# Reading the interface of a NusB minibinder

The starting design is a 68-residue minibinder aimed at the Mycoplasma transcription antitermination protein NusB.

Target sequence: MSQTKSRMNVINVIYIAELTGEELTKFNIREDYDLSENELKALDWIIEKNLLLKKLITKFTKDSWKWERIAPLERAMLIFGAFELSFRDKKIVINEIVILAKKYIYEESYKFINAILDKVADYYESKKQN

Starting binder: MEFYVSPRVLRRLFRVLRRLLREIRELPSSPGSSMSRPERPDRFSRKVEQAIFLFLVLIFVSRARARR

Predicted starting complex, target first:
Amino acid sequence: MSQTKSRMNVINVIYIAELTGEELTKFNIREDYDLSENELKALDWIIEKNLLLKKLITKFTKDSWKWERIAPLERAMLIFGAFELSFRDKKIVINEIVILAKKYIYEESYKFINAILDKVADYYESKKQN
Amino acid sequence: MEFYVSPRVLRRLFRVLRRLLREIRELPSSPGSSMSRPERPDRFSRKVEQAIFLFLVLIFVSRARARR
Repeated sequence: MSQTKSRMNVINVIYIAELTGEELTKFNIREDYDLSENELKALDWIIEKNLLLKKLITKFTKDSWKWERIAPLERAMLIFGAFELSFRDKKIVINEIVILAKKYIYEESYKFINAILDKVADYYESKKQN
Repeated sequence: MEFYVSPRVLRRLFRVLRRLLREIRELPSSPGSSMSRPERPDRFSRKVEQAIFLFLVLIFVSRARARR
């Protein structure tokens, strides 16, 4: 399975959770979806770090951009991007996520996603140097 | 490759779709909609986009279930 397909599979699971308001658990991702071992591992990490990821993303949004104003698919891409940036090259992650955003959401949303993920990547880099 | 969801998740997605369609019906019609705005579409356009994407996801999931 390609990396792009696996990214989208994980994003879809996060998207459904954000859309429905149902919290993901290690149990329900295994019961409700048919995911590869790597996809399950990624979601296990995302579930464990969910509050930290959301807090980090909202740190870089303006006060007028509350979490609830971000569309569920945008939230899913930001959550997954913030996760992947913790261990993968900034240029690869941002490029791949922006490609998906251009494909599946309105054209201007990719600029918002790019801007936020750039700041998340810079934050991770600054923490390594401290 | 197919993206499977369980019947439980499928029922929740249909509930969300019904809610989105109700909310779209209850919004005032906006001639020409704010699709021309450069940075963010209005609430009507955003809800329509979400409903379309959810509908496509449901079609894809339904086809995968039919093959099982």

The binder's opening loop lies along NusB's Asp32, Tyr33 and Asp34, with Phe3 reaching toward a neighboring target helix. Its first helix offers arginines to acidic residues and aliphatic side chains to NusB's Ile16, Leu19 and Thr20. Its second helix rests against NusB's Tyr15, Leu19, Leu73 and Tyr106.

Every structure and binding verdict here is a computed prediction, not a measurement. Each candidate is compared with the incumbent, the best design so far. Target residues are labelled NusB; all others belong to the binder.

## 1. p.Arg8Val/p.Glu49Leu

Q: Arg8, in the first helix, forms salt bridges with NusB's Glu22 and Asp32. Glu49, in the second, packs against NusB's Tyr106 and hydrogen-bonds to its backbone. Is p.Arg8Val/p.Glu49Leu likely to strengthen binding?

A: No, it probably weakens it greatly. No reliable pose emerges. Hydrocarbon side chains cannot supply those polar interactions, though either loss could be responsible.

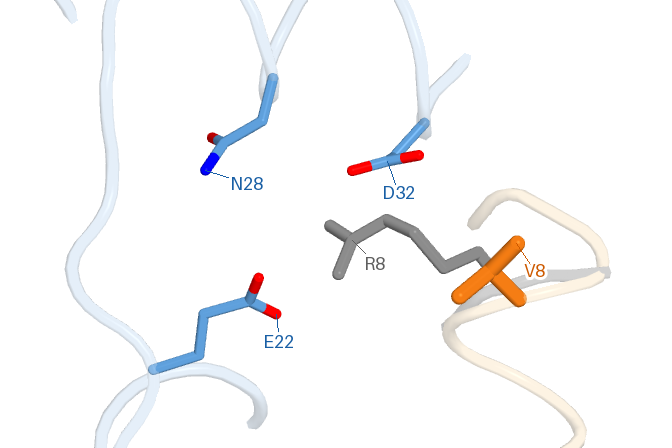
p.Arg8Val overlaid on the incumbent's pose near NusB's Glu22 and Asp32, with the old side chain gray, the new one orange and target residues blue. Only one of the repeated predictions is pictured each time, with dashes for its possible hydrogen bonds; some don't hold up in repeat predictions, and the text doesn't count them.

## 2. p.Arg8Tyr/p.Leu54Trp

Q: Arg8 holds its salt bridges, while Leu54, in the second helix, touches NusB's Leu19. Is p.Arg8Tyr/p.Leu54Trp predicted to bind more strongly, more weakly or the same?

A: More weakly. Tyr8 only grazes NusB's Asp32, and Trp54 only grazes NusB's Tyr104. The binder shifts, and Arg46 loses its hydrogen bond to the backbone of NusB's Arg69. Lost charge and added bulk may both contribute.

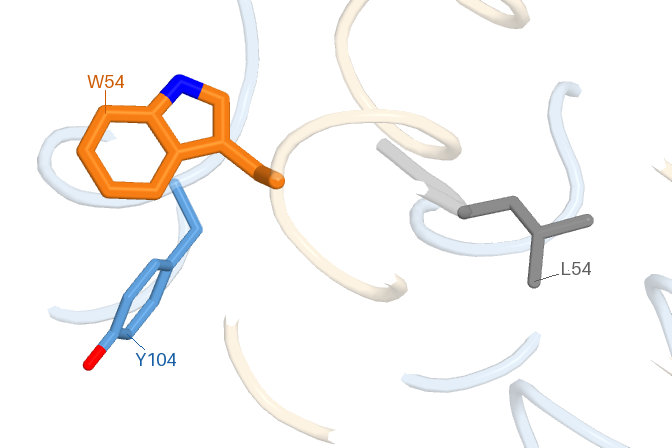
p.Leu54Trp near NusB's Tyr104, with the old binder overlaid on the new pose.

## 3. p.Val16Ile/p.Arg37Asn

Q: Val16, in the first helix, sits against NusB's Leu19 and Thr20; Arg37 is a loop residue with no lasting target contact. Would p.Val16Ile/p.Arg37Asn be worth keeping?

A: Not especially; predicted binding barely changes. Ile16 keeps the same partners and Asn37 finds none, although Val9 loses touch with NusB's Ile16. There seems to be room for an extra carbon, but no reward.

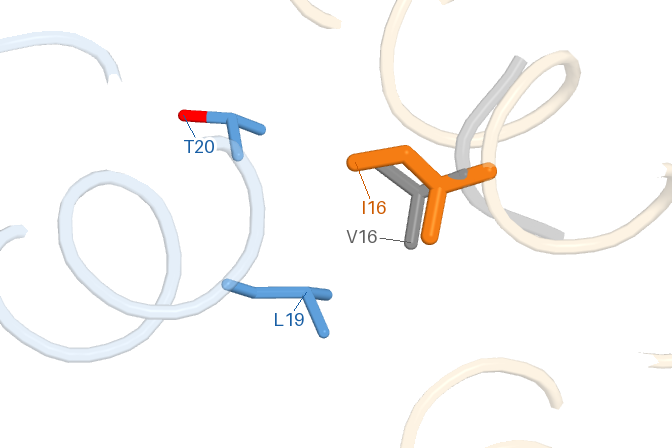
p.Val16Ile beside NusB's Leu19 and Thr20.

## 4. p.Arg12Lys/p.Pro38Ala

Q: Arg12, in the first helix, forms a salt bridge with NusB's Glu22, while loop residue Pro38 has no regular partner. Is p.Arg12Lys/p.Pro38Ala expected to enhance or reduce affinity?

A: Expected to do neither. Lys12 keeps the bridge and adds contact with NusB's Thr20, Ala38 stays unengaged, and Arg46 loses its hydrogen bond. Retaining the positive charge probably suffices.

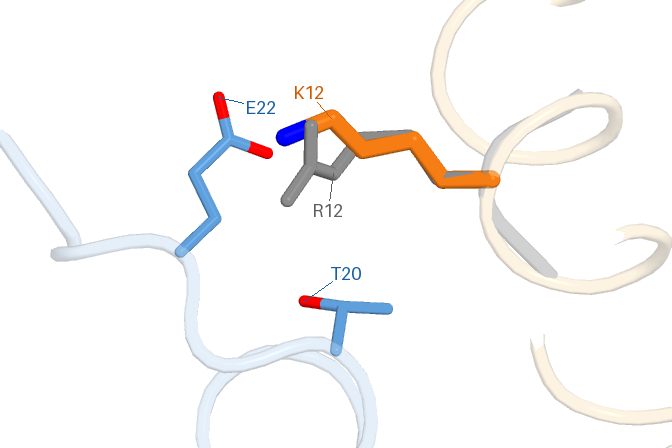
p.Arg12Lys beside NusB's Thr20 and Glu22.

## 5. p.Arg68Lys

Q: Arg68, at the binder's tail, pairs with NusB's Asp34. True or false: p.Arg68Lys would boost affinity.

A: False; predicted affinity stays level. Lysine makes the same salt bridge, so either basic side chain appears adequate.

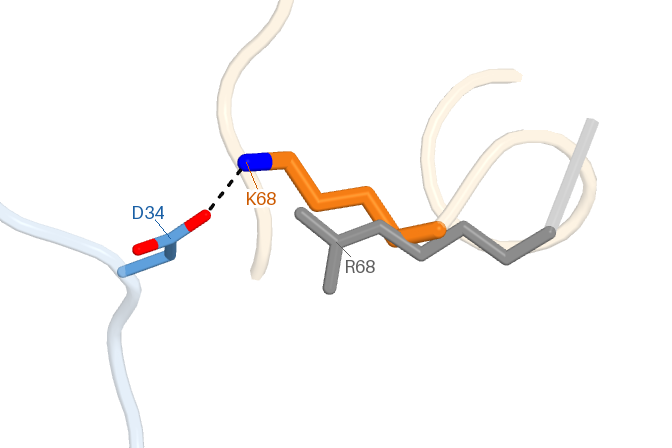
p.Arg68Lys beside NusB's Asp34.

## 6. p.Glu49Asp/p.Leu54Met

Q: Glu49 hydrogen-bonds to the backbone of NusB's Tyr106, and Leu54 leans on NusB's Leu19. Does p.Glu49Asp/p.Leu54Met hurt binding?

A: No, modelled binding is essentially unchanged. The shorter Asp49 drops the hydrogen bond but still touches the tyrosine, and flexible Met54 takes over leucine's contact. Arg43 comes near NusB's like-charged Arg69. The hydrogen bond looks dispensable here.

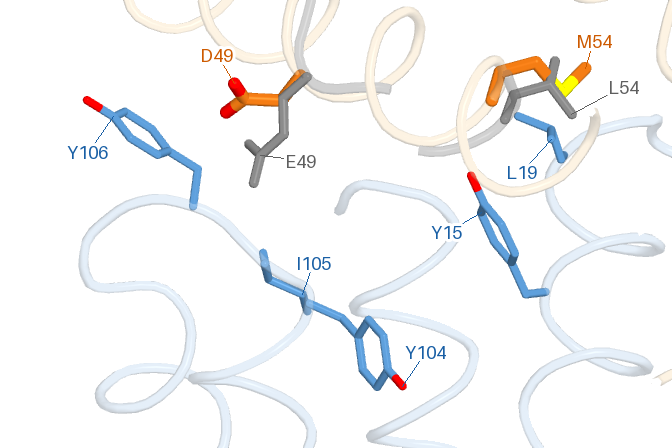
p.Glu49Asp/p.Leu54Met among NusB's Tyr15, Leu19 and Tyr106.

## 7. p.Arg8Gln/p.Arg12Ala

Q: Both arginines pair with NusB's Glu22, and Arg8 also with NusB's Asp32. Is p.Arg8Gln/p.Arg12Ala likely to strengthen binding?

A: No, it probably weakens it severely. The binder has no dependable placement. The likely cause is an acidic patch left without countercharge, since glutamine is polar but neutral and alanine is both neutral and short.

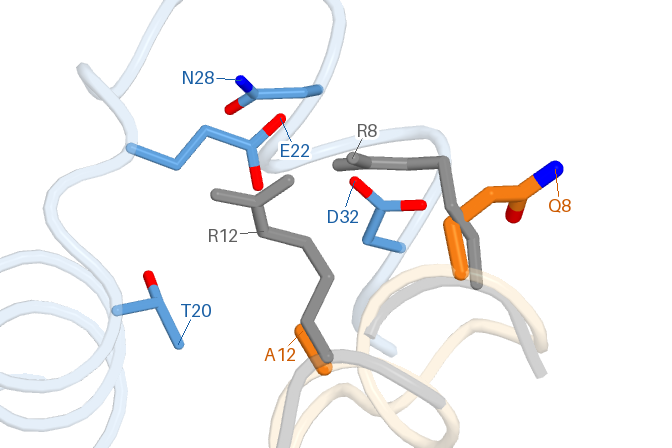
p.Arg8Gln/p.Arg12Ala overlaid on the incumbent's pose near NusB's Glu22 and Asp32.

## 8. p.Gln50Glu/p.Leu54Asp

Q: In the second helix, Gln50 brushes NusB's Tyr15, Leu19, Ala71 and Pro72, and Leu54 contacts that same leucine. Which bin fits p.Gln50Glu/p.Leu54Asp: stronger, weaker or no change?

A: No appreciable change is predicted. Neither acid holds a target contact, the pose moves, and Arg46 loses its hydrogen bond. Phe55 now meets NusB's Leu19, perhaps compensating for the missing leucine.

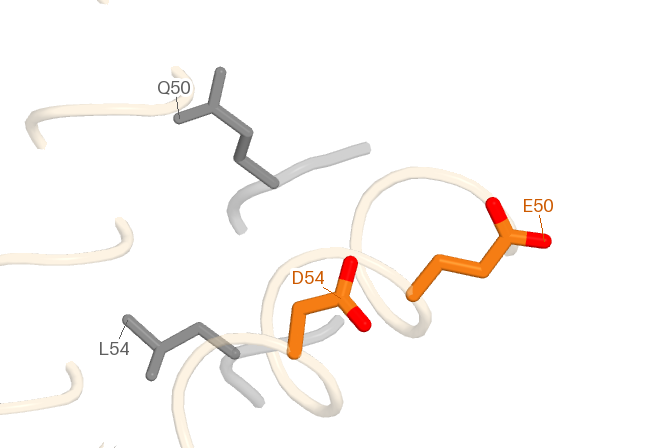
p.Gln50Glu/p.Leu54Asp, with the old binder overlaid on the new pose and no target residue near enough to draw.

## 9. p.Phe53Ile/p.Val57Met

Q: Phe53 rests on NusB's Tyr15, Leu73 and Tyr104, while Val57, a helical turn along, makes no stable contact. Would p.Phe53Ile/p.Val57Met be worth adopting?

A: Yes, predicted binding improves, and this becomes the incumbent. Ile53 keeps NusB's Tyr15 and Leu73, Met57 reaches NusB's Asn12 and Tyr15, and Phe3 gains NusB's Ile16. Methionine's length plausibly covers surface that valine cannot, though the substitutions cannot be credited separately.

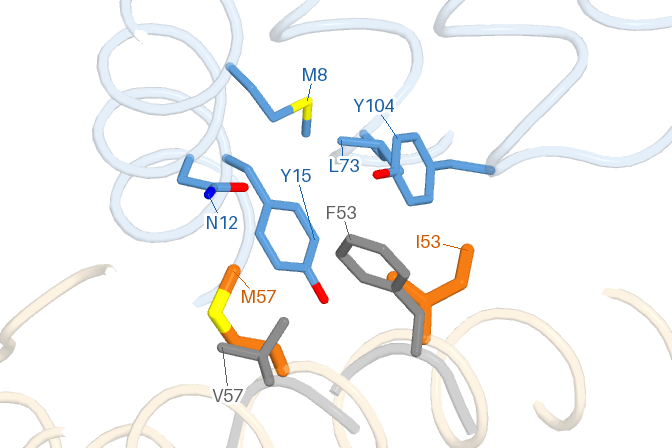
p.Phe53Ile/p.Val57Met among NusB's Asn12, Tyr15, Leu73 and Tyr104.

## 10. p.Phe3Val

Q: Phe3, in the opening loop, now touches NusB's Asn9, Asn12, Val13, Ile16 and Tyr33. Is p.Phe3Val expected to enhance or reduce affinity?

A: Expected to reduce it. Valine retains only NusB's Asn9, while Tyr4, Val9 and Gln50 each lose a contact. The broad ring apparently fills a space too large for valine.

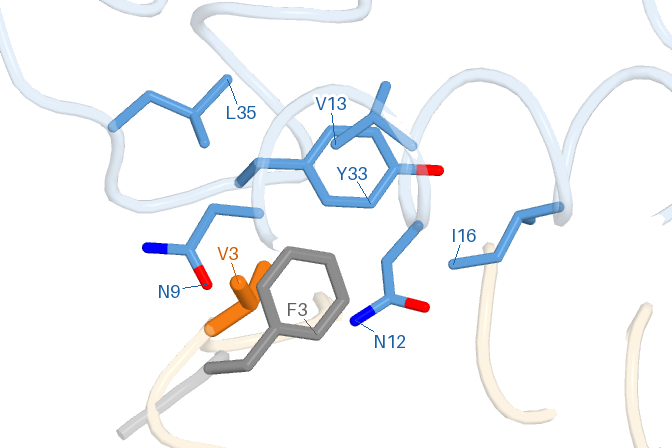
p.Phe3Val amid NusB's Asn9, Asn12, Val13, Ile16 and Tyr33.

## 11. p.Leu54Phe

Q: Leu54 still lies against NusB's Leu19. True or false: p.Leu54Phe would boost affinity.

A: False; computed affinity goes down. The ring adds NusB's Tyr15 and Ile16, but the binder shifts, parting Gln50 from NusB's Pro72, Ile53 from NusB's Leu73 and Met57 from NusB's Tyr15. A bulky residue here seems to gain contacts at its neighbors' expense.

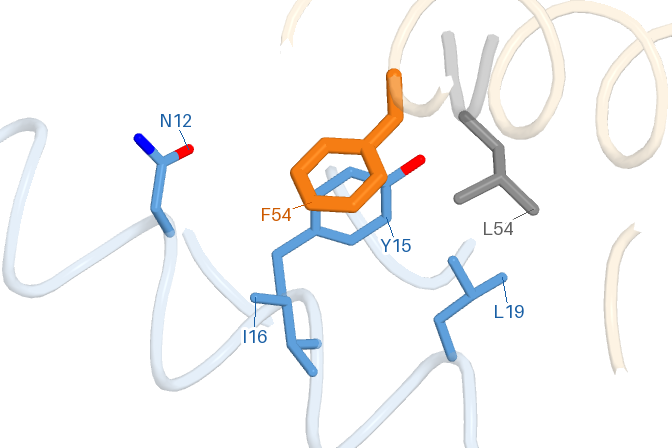
p.Leu54Phe beside NusB's Tyr15, Ile16 and Leu19.

## 12. p.Glu2Ile/p.Met57His

Q: Glu2, in the opening loop, makes a backbone hydrogen bond with NusB's Lys5, and Met57 covers NusB's Asn12 and Tyr15. Does p.Glu2Ile/p.Met57His hurt binding?

A: Yes, by the prediction it does. Ile2 scarcely reaches the lysine, and His57 settles on nothing. Phe3, Gln50 and Ile53 each lose packing, despite gains that include a salt bridge from Arg46 to NusB's Glu74. Rigid, polar histidine may be a poor stand-in for methionine, but either substitution could be at fault.

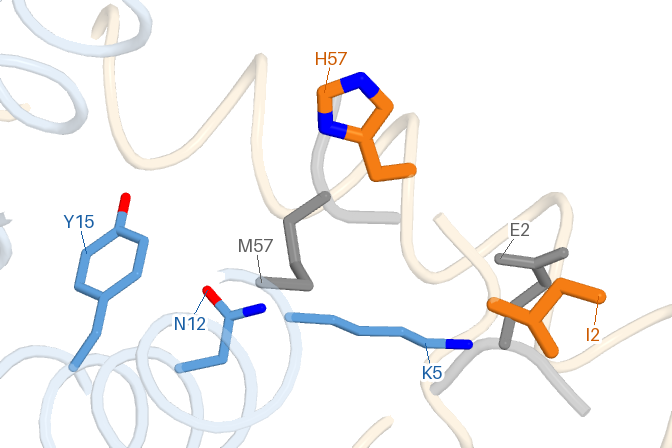
p.Glu2Ile/p.Met57His near NusB's Lys5, Asn12 and Tyr15.

## 13. p.Leu13Ile

Q: Leu13, in the first helix, meets NusB's Ile16. Is p.Leu13Ile likely to strengthen binding?

A: No, it probably weakens it. The contact survives, but the pose changes and Gln50, Ile53 and Leu54 lose packing against the target. Isoleucine branches closer to the backbone, which may alter how the helices sit.

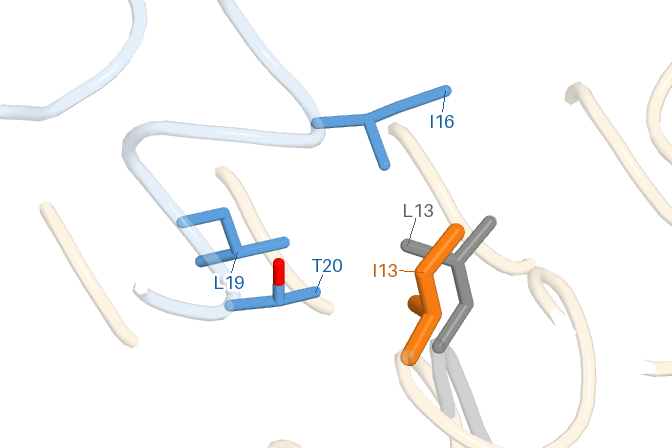
p.Leu13Ile near NusB's Ile16, Leu19 and Thr20.

## 14. p.Ser6Asn/p.Arg8Tyr

Q: Loop residue Ser6 hydrogen-bonds to NusB's Asp32, including backbone to backbone, and Arg8 bridges that aspartate and NusB's Glu22. Does p.Ser6Asn/p.Arg8Tyr sort as stronger, weaker or unchanged?

A: Much weaker in the model, which yields no trustworthy pose. Candidate 2 kept a pose with Tyr8, so disturbing the snug serine may compound the lost charge, although the designs also differ elsewhere.

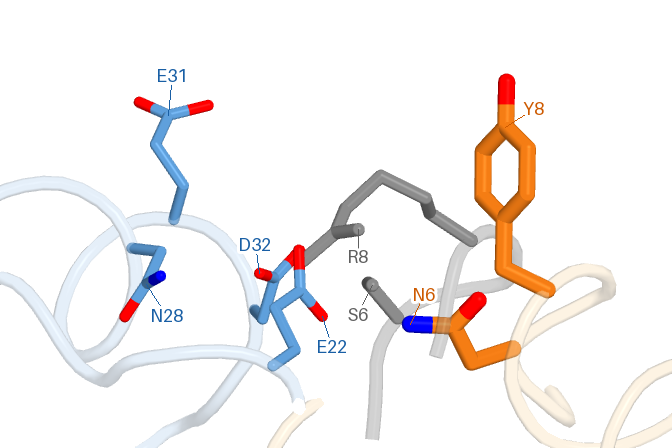
p.Ser6Asn/p.Arg8Tyr overlaid on the incumbent's pose near NusB's Glu22, Glu31 and Asp32.

## 15. p.Arg19Glu/p.Leu54Ala

Q: Arg19, in the first helix, has no consistent partner, while Leu54 touches NusB's Leu19. Would p.Arg19Glu/p.Leu54Ala be worth keeping?

A: No, predicted binding declines. Glu19 remains unpaired, Ala54 meets NusB's Tyr15 instead, and Ile53 loses NusB's Leu73. Thinner packing could explain this, but candidate 8 tolerated aspartate at 54, so the charge reversal may also matter.

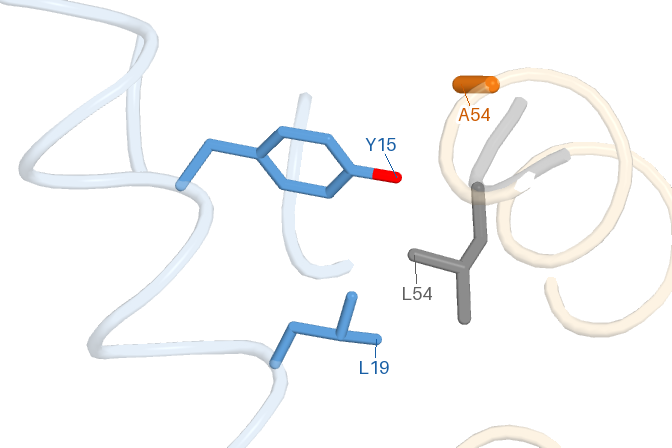
p.Leu54Ala near NusB's Tyr15 and Leu19.

## 16. p.Ile52Glu/p.Phe60Leu

Q: Ile52 and Phe60 lie in the second helix, neither in sustained contact with the target. Is p.Ile52Glu/p.Phe60Leu expected to enhance or reduce affinity?

A: Expected to enhance it, giving a new incumbent. Glu52 has no partner, and Leu60 just brushes NusB's Asn12. Leu54 gains a backbone hydrogen bond with NusB's Tyr15, while Phe3 loses NusB's Ile16 and Tyr4 loses NusB's Asp32. These contacts do not clearly explain the gain.

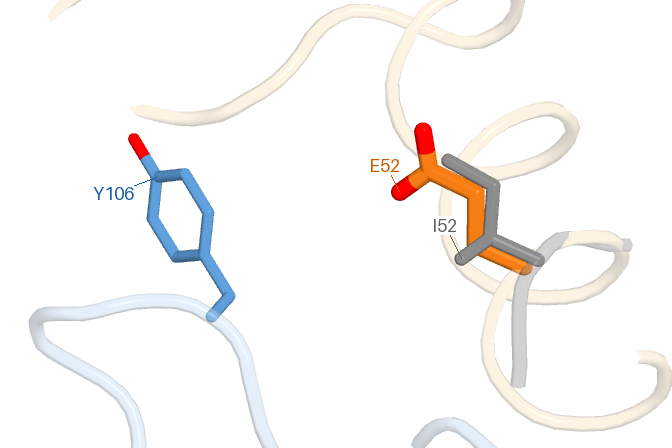
p.Ile52Glu near NusB's Tyr106.

## 17. p.Val5Ala

Q: Val5, in the opening loop, rests on NusB's Tyr33. True or false: p.Val5Ala would boost affinity.

A: True, predicted affinity rises, and this candidate takes over as incumbent. Alanine keeps the contact, and Val9 now reaches the same tyrosine. The smaller side chain may let the binder settle closer around the ring.

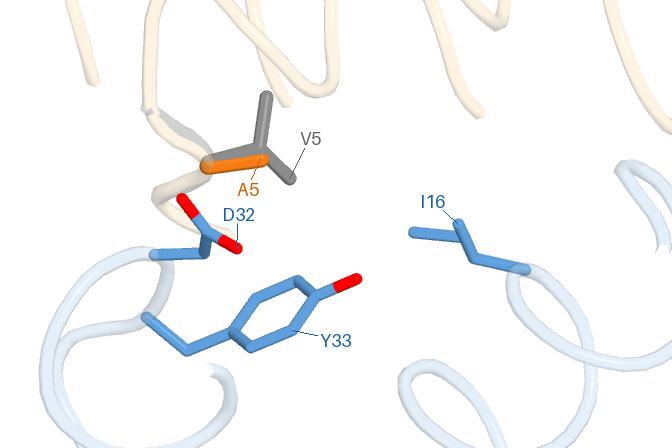
p.Val5Ala near NusB's Ile16, Asp32 and Tyr33.

## 18. p.Met1Gln/p.Leu13Ile

Q: Met1, at the chain's tip, has no fixed partner, and Leu13 contacts NusB's Ile16. Does p.Met1Gln/p.Leu13Ile hurt binding?

A: Yes, the predicted loss is large. Gln1 touches NusB's Lys5, both Ile13 and Phe3 meet NusB's Ile16, and Leu54 loses its backbone hydrogen bond. Candidate 13 casts suspicion on the isoleucine, but the contacts do not account for so steep a drop.

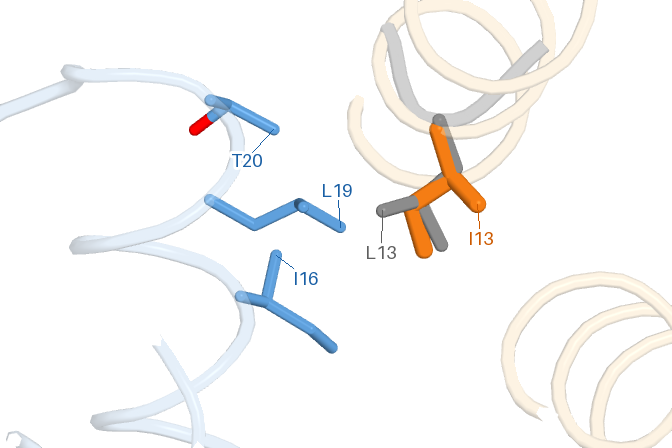
p.Leu13Ile near NusB's Ile16, Leu19 and Thr20.

## 19. p.Arg12Lys

Q: Arg12 still pairs with NusB's Glu22. Is p.Arg12Lys alone likely to strengthen binding?

A: No, it is probably neutral, and the incumbent stays. Lysine keeps the salt bridge and touches NusB's Thr20, while Glu49 picks up NusB's Ile105. Charge again seems to matter more than which residue carries it.

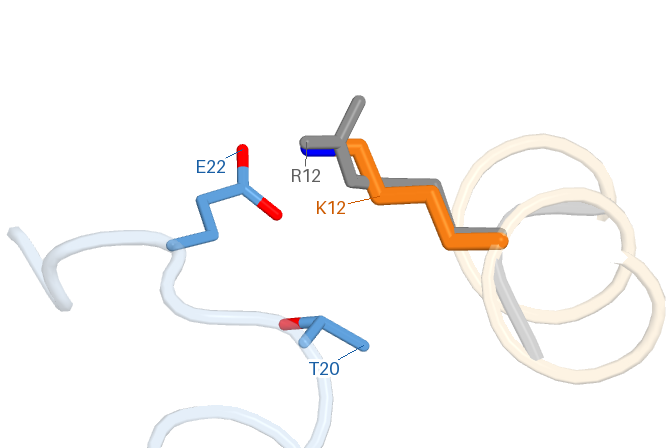
p.Arg12Lys beside NusB's Thr20 and Glu22.

## What NusB wants from a binder

The best design is candidate 17, carrying p.Val5Ala/p.Ile52Glu/p.Phe53Ile/p.Val57Met/p.Phe60Leu. Its modelled interface is confident, and it is predicted to bind far better than the start.

Final binder: MEFYASPRVLRRLFRVLRRLLREIRELPSSPGSSMSRPERPDRFSRKVEQAEILFLMLILVSRARARR

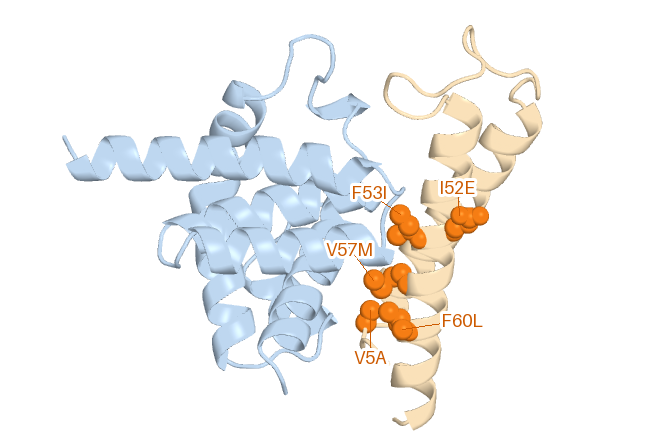
The final complex, with NusB pale blue, the binder pale orange and the substituted side chains as orange spheres.

The predictions favor positive charge facing NusB's Glu22 and Asp32. Every candidate lacking Arg8 fares worse, although each carries a second substitution. Arginine or lysine serves at 12, and likewise at 68 opposite NusB's Asp34.

In the opening loop, they favor a large ring at 3, a small alanine at 5 against NusB's Tyr33, and keeping Ser6 beside NusB's Asp32. Along the helices, they favor well-fitted nonpolar side chains over NusB's Tyr15, Ile16, Leu19 and Leu73: Val9, Leu13, valine or isoleucine at 16, leucine or methionine at 54, and Ile53 together with Met57. Glu52 and Leu60 help as a pair, for unclear reasons.

The predictions argue against neutralizing the first helix's interface arginines, shrinking Phe3, putting isoleucine at 13, or placing an aromatic ring at 54, where extra contact appears to unseat the neighbors.